The starting design is a helical minibinder of 82 residues that lays its first helix across the strands and loops of its target, a DUF4625 domain-containing protein from Persicobacter.

Target: MKKLLFAFVLGTFFSSCSSDDNNDNTVAPEVTINQLADETEEHDGEEMALVEPGEELYLNADITGKNKIASYKFDIHFAGDDHDHRTSSTDVEWSWNKIEELEGDVYEIKIDENIVMVPDEIEGNHIKEGKYHFAVFAIDEFGNETVARQDLLIEHHDHEH

Starting design: QPLSKEEQINIQSFKNNVKFLMRIVAGKIRAALVQAGAGTEELERRIAEVMEAGRRRLEREEAEFLERLARIRREAAERARQ

At the centre, binder Phe20 nestles among the target's Ser71, Tyr72, Lys73, Ile99, Phe137, Ala138, Ile139 and Glu145. Binder Ser13, Asn16 and Asn17 form hydrogen bonds on one side, and binder Arg23 forms a salt bridge on the other. The ends of the helix reach the target loops around Glu123 and Phe142. All structures and binding effects here come from calculation, with none measured in the laboratory. Each candidate is built on, and compared with, the best design so far, called the incumbent.

## Candidate 1: position 17

Changing binder Asn17 to Asp leaves predicted binding about the same. A hydrogen bond to target Lys73 becomes a salt bridge, but the new negative charge also lies near target Asp75, and the pose shifts. Attraction and repulsion may cancel, and Asn17 stays.

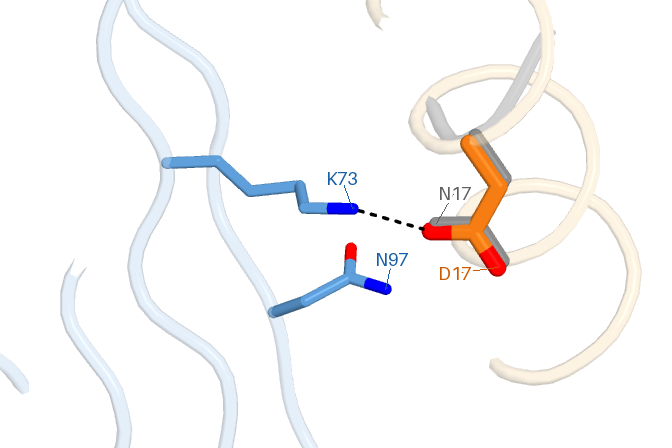
Asn17 to Asp near target Lys73 and Asn97, with the old side chain gray, the new one orange and target residues blue. Each close-up shows one of several predicted models, with close polar atoms joined by dashes; the description keeps to bonds found in a majority of the models.

## Candidate 2: positions 23 and 31

Arg23 to Asn, together with Ala31 to Gly, makes no appreciable predicted difference. Position 23 trades its salt bridge with target Glu101 for a hydrogen bond and contact with target Ile139. Gly31, lacking a side chain, nearly loses target Phe142. In the shifted pose, binder Asn17 gains a hydrogen bond to target Asn97. Neither substitution is kept.

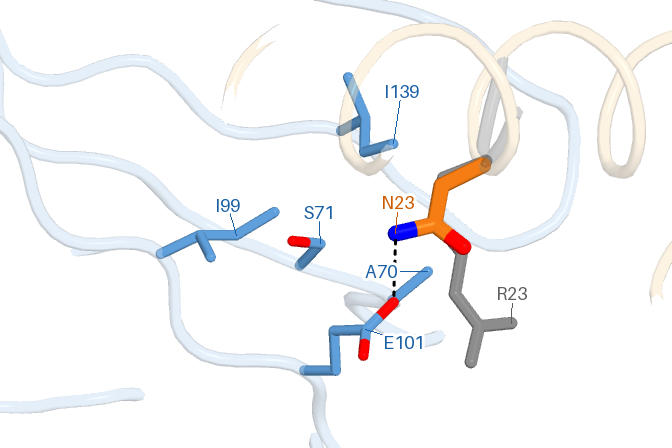
Arg23 to Asn, with target Ile99, Glu101 and Ile139.

## Candidate 3: position 30

With Arg30 to Lys, the prediction holds level. Arginine hydrogen-bonds to the backbone of target Glu141, whereas lysine forms a salt bridge with that residue and approaches the like charge of target Lys68. Both lean on target Phe142. The exchange appears even, so the incumbent stands.

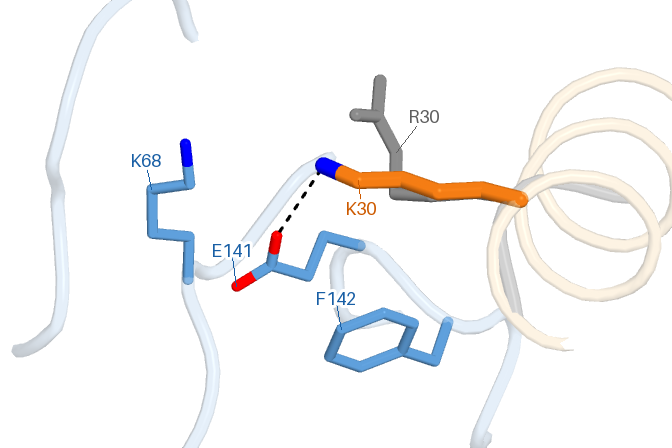
Arg30 to Lys among target Lys68, Glu141 and Phe142.

## Candidate 4: positions 27 and 32

Gly27 to Leu and Ala32 to Gln yield neither a predicted gain nor a loss. Leucine rests against target Glu141 and Gly143, which glycine only grazes, while position 32 remains without a lasting contact. The pose moves, adding hydrogen bonds to target Asn97 but costing binder Arg30 its backbone bond to target Glu141 and its contact with Phe142. Both substitutions are dropped.

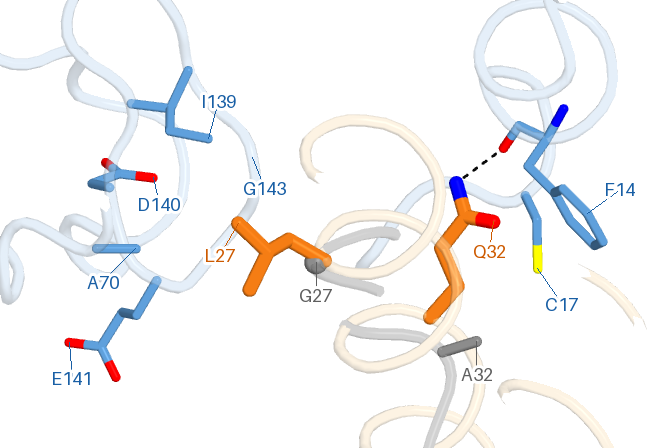
Gly27 to Leu and Ala32 to Gln, with target Ile139, Glu141 and Gly143.

## Candidate 5: position 9

Ile9 to Gln brings a predicted gain. Isoleucine only brushes target Ser95 and glutamine has no steady partner, so direct contacts do not explain it. Nearby, binder Ser4 and Glu6 engage target Glu123 as binder Lys5 lets go, and Glu6 meets target Ile122. A polar side chain may simply suit this little-buried position. Gln9 enters the incumbent.

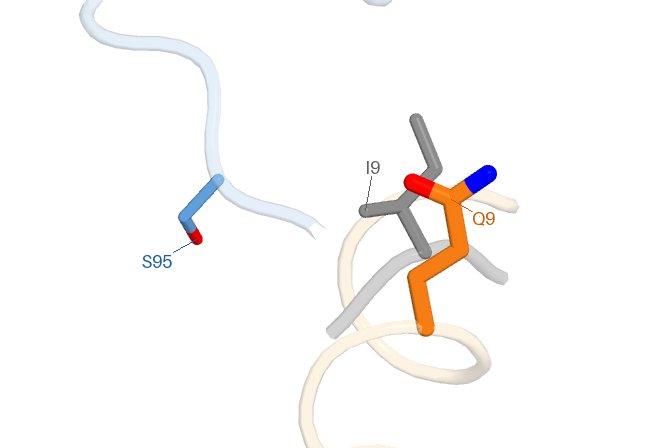
Ile9 to Gln beside target Ser95.

## Candidate 6: position 23

A predicted gain follows from Arg23 to Leu, and the substitution is kept. The salt bridge to target Glu101 disappears, while leucine lies against both that residue and target Ile139. As the pose adjusts, binder Lys19 settles against target Ile99 and Glu101, and binder Gln9 hydrogen-bonds to the backbone of target Ser95. Exposed salt bridges are often worth little, and a compact nonpolar side chain may fit this edge better.

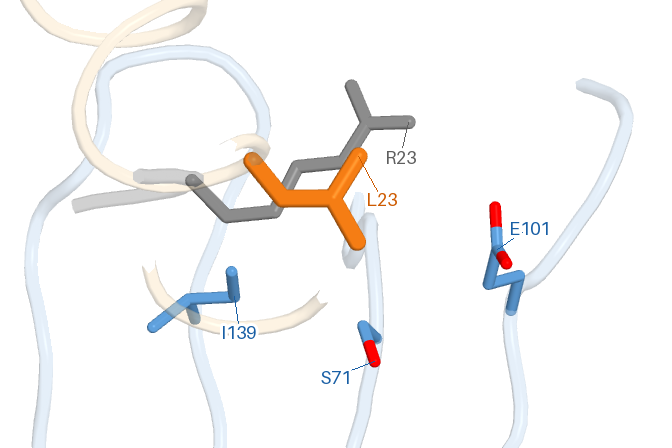
Arg23 to Leu near target Ser71, Glu101 and Ile139.

## Candidate 7: position 5

Lys5 to Glu has essentially no predicted effect. Either side chain only skims target Glu123, which probably explains why reversing the charge matters so little, even though the pose shifts. Lys5 remains.

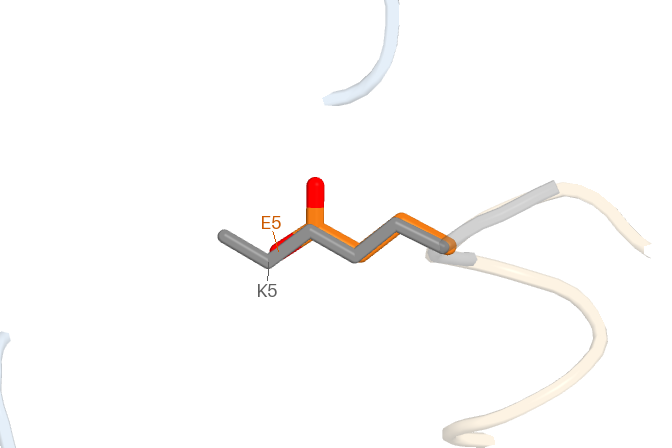
Lys5 to Glu, with no target residue close enough to draw.

## Candidate 8: positions 5 and 6

Pairing Lys5 to Glu with Glu6 to Gln also leaves the prediction unchanged. Gln6 keeps contact with target Ile122, makes a backbone hydrogen bond to target Glu123 and removes the like-charge pairing there. However, Glu5 stays marginal, and binder Gln9 loses its bond to target Ser95. The pair is set aside.

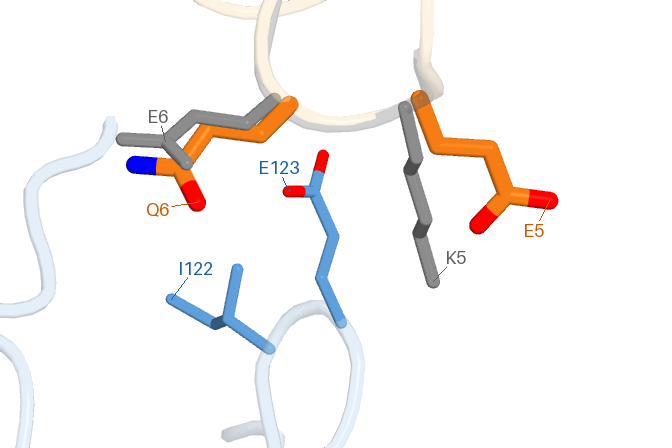
Glu6 to Gln and Lys5 to Glu, with target Ile122 and Glu123.

## Candidate 9: position 24

For Ile24 to Lys, predicted binding is on a par with the incumbent's. Position 24 leaves target Ile139 to touch Gly143 and form a salt bridge with Glu145. In the altered pose, binder Leu23 also loses target Ile139, and Gln9 loses its hydrogen bond. The charge pair seems only to repay these losses, so Ile24 stays.

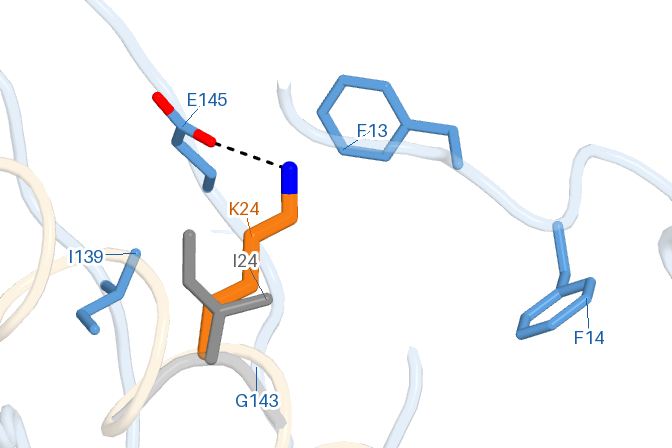
Ile24 to Lys, with target Ile139, Gly143 and Glu145.

## Candidate 10: positions 23, 24, 34 and 61

Leu23 to Gln, Ile24 to Pro, Val34 to Leu and Glu61 to Tyr together cause a large predicted loss. The complex cannot be placed reliably, so its contacts are unknown. In the incumbent, Leu23 and Ile24 both cover target Ile139, while the other two positions are peripheral. Proline, which lacks the backbone hydrogen a helix needs, is a plausible culprit, but its effect is not isolated. All four are discarded.

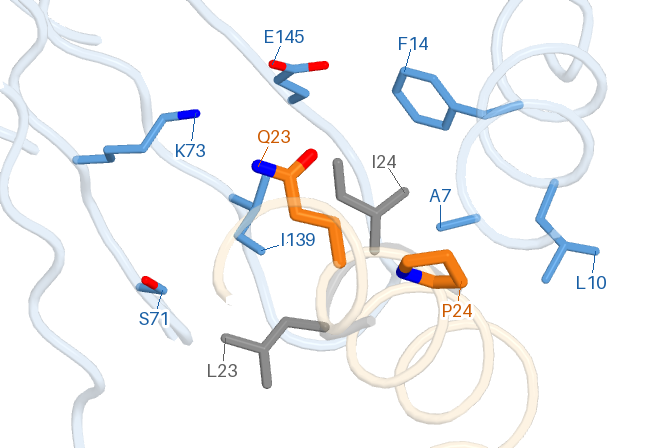
Leu23 to Gln and Ile24 to Pro, laid onto the earlier design's pose near target Ser71, Lys73, Ile139 and Glu145.

## Candidate 11: position 6

Glu6 to Ser amounts to a predicted tie. With a shift in pose, serine sheds the repulsion from target Glu123 and makes a backbone hydrogen bond to it, but no longer reaches target Ile122. These effects may balance, and the incumbent is retained.

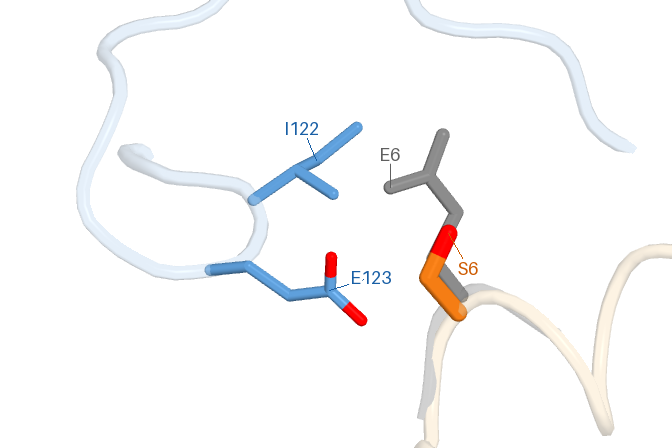
Glu6 to Ser beside target Ile122 and Glu123.

## Candidate 12: position 13

No real predicted change comes of Ser13 to Val. Valine gives up the hydroxyl's hydrogen bond to target Asn97, keeps the backbone one, and presses against target Trp96 and Asn97. Packing apparently compensates for the polar contact. Ser13 stays.

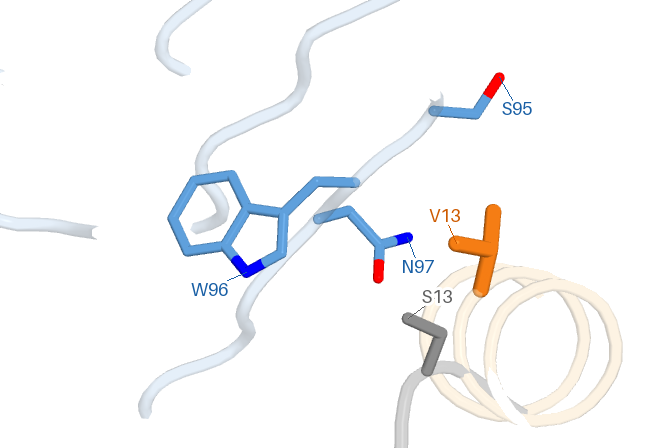
Ser13 to Val, with target Ser95, Trp96 and Asn97.

## Candidate 13: positions 4, 20, 28 and 61

Ser4 to Lys, Phe20 to Trp, Lys28 to Ala and Glu61 to Asp produce a predicted loss and are rejected. Tryptophan keeps phenylalanine's neighbours and adds a hydrogen bond to target Glu145. But position 4 loses its bond to target Glu123, Ala28 gives up target Phe14 and Gly143, and Asp61 has no stable contact. The pose shifts, and hydrogen bonds from binder Gln9, Ser13 and Asn17 vanish. The larger ring might displace the helix, though any of the substitutions could contribute.

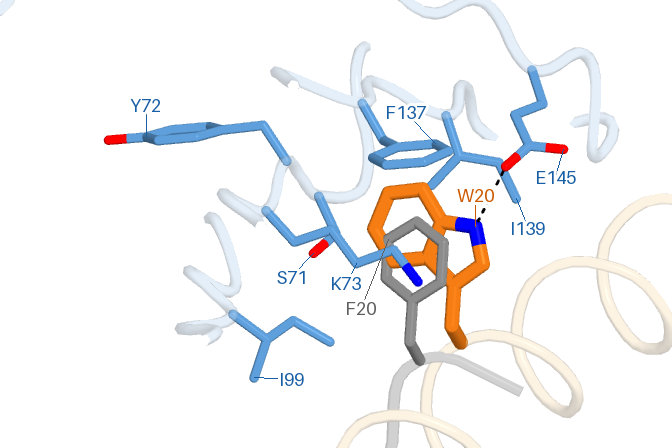
Phe20 to Trp amid target Tyr72, Lys73, Ile99, Phe137, Ile139 and Glu145.

## Candidate 14: positions 4, 19, 23 and 57

The combination of Ser4 to Thr, Lys19 to Gln, Leu23 to Phe and Arg57 to Lys ends in a predicted loss. Thr4 preserves the hydrogen bond to target Glu123, and position 57 remains unengaged. Phe23 spreads onto target Ala70, Ser71 and Ile99, but position 19's salt bridge with target Glu101 becomes a neutral hydrogen bond, and binder Gln9 releases target Ser95. The lost charge pair or the added bulk could be responsible. None is carried forward.

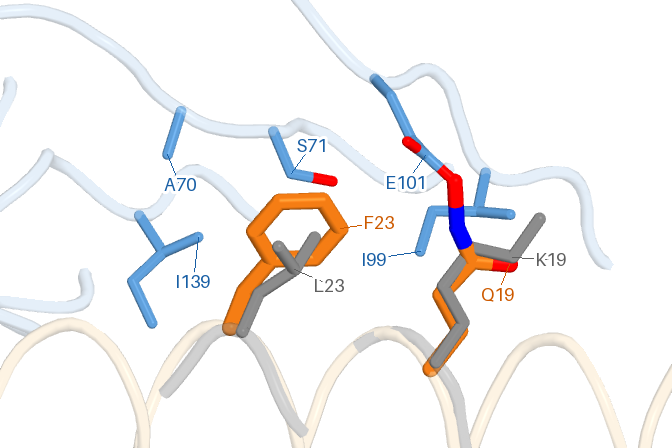
Leu23 to Phe and Lys19 to Gln, with target Ser71, Ile99, Glu101 and Ile139.

## Candidate 15: positions 6 and 38

Glu6 to Gln with Ala38 to Pro delivers a large predicted gain, and both join the incumbent. Position 6 leaves the like-charged target Glu123 to lie against Val92 and hydrogen-bond to the backbone of Glu93. In the new pose, binder Lys5 reaches target Ile122 and binder Asn16 bonds to the backbone of target Asn97, while Gln9 and Ser13 lose backbone bonds. Pro38 has no persistent contact here but may stiffen the loop between the binder's helices. Since Gln6 brought no gain alongside Glu5, relief of repulsion is unlikely to be the whole explanation.

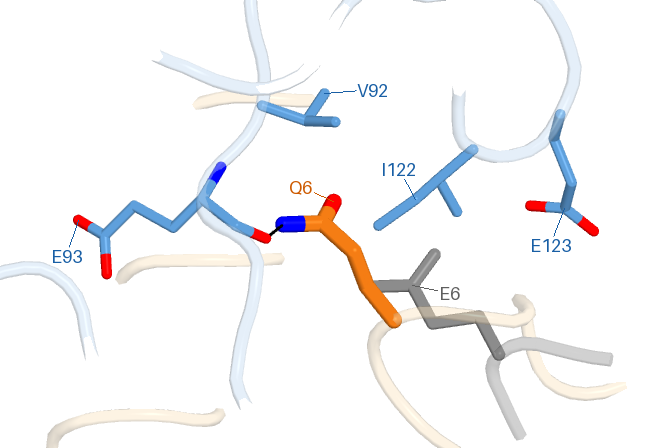
Glu6 to Gln, with target Val92, Glu93, Ile122 and Glu123.

## Candidate 16: positions 13, 24, 30 and 34

Ser13 to Val, Ile24 to Leu, Arg30 to Lys and Val34 to Glu give a predicted gain and are adopted. Val13 extends contact from target Asn97 to Ser95 and Trp96, and Leu24 extends it from target Ile139 to Gly143 and Glu145. Lys30 again forms a salt bridge with target Glu141 near Lys68, and Glu34 rests on target Phe142, which valine scarcely reaches. Binder Asn16, Phe20 and Leu23 each give up some contact. Val13 and Lys30 were individually neutral in earlier incumbents, so the benefit may come from the other two or from the combination.

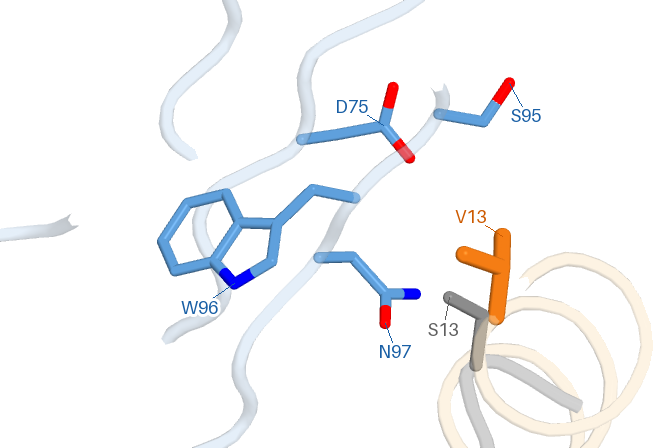
Ser13 to Val near target Asp75, Ser95, Trp96 and Asn97.

## The resulting design

Candidate 16 is the best overall, with a large predicted gain over the start and a confidently modelled interface.

Final design: QPLSKQEQQNIQVFKNNVKFLMLLVAGKIKAALEQAGPGTEELERRIAEVMEAGRRRLEREEAEFLERLARIRREAAERARQ

It carries Gln6, Gln9, Val13, Leu23, Leu24, Lys30, Glu34 and Pro38. In this model, Pro38 touches target Val9, and the binder's second helix also takes part, with salt bridges from Arg57, Arg71 and Glu75 to target Glu145, Glu93 and Lys128, respectively.

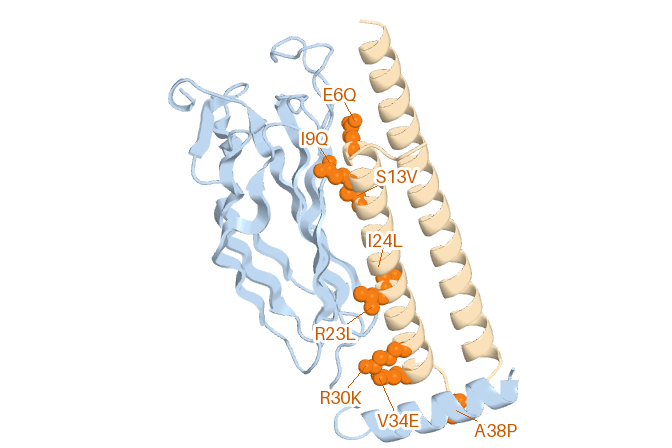
The whole final complex, with the target pale blue, the binder pale orange and side chains that differ from the start as orange spheres.

## What this target wants from a binder

The predictions favor a continuous helix with phenylalanine at binder position 20, seated among target Tyr72, Ile99, Phe137 and Ile139. Medium-sized nonpolar side chains suit positions 23 and 24, although lysine is tolerated at 24. Neutral amides at 16 and 17 serve target Asn97 and Lys73, lysine at 19 pairs with target Glu101, and 13 accepts serine or valine.

Toward the ends, the predictions favor glutamine at 9, and glutamine at 6 combined with proline in the loop at 38. Binder positions 28, 30, 31 and 34 cover the target loop from Glu141 to Gly143, with either arginine or lysine at 30.

Proline within the contact helix and larger aromatic rings at 20 or 23 are best avoided, though each appears only in a combined predicted loss. New salt bridges alone bring no predicted gain at 17, 24 or 30, where each comes with a nearby like charge or with lost packing.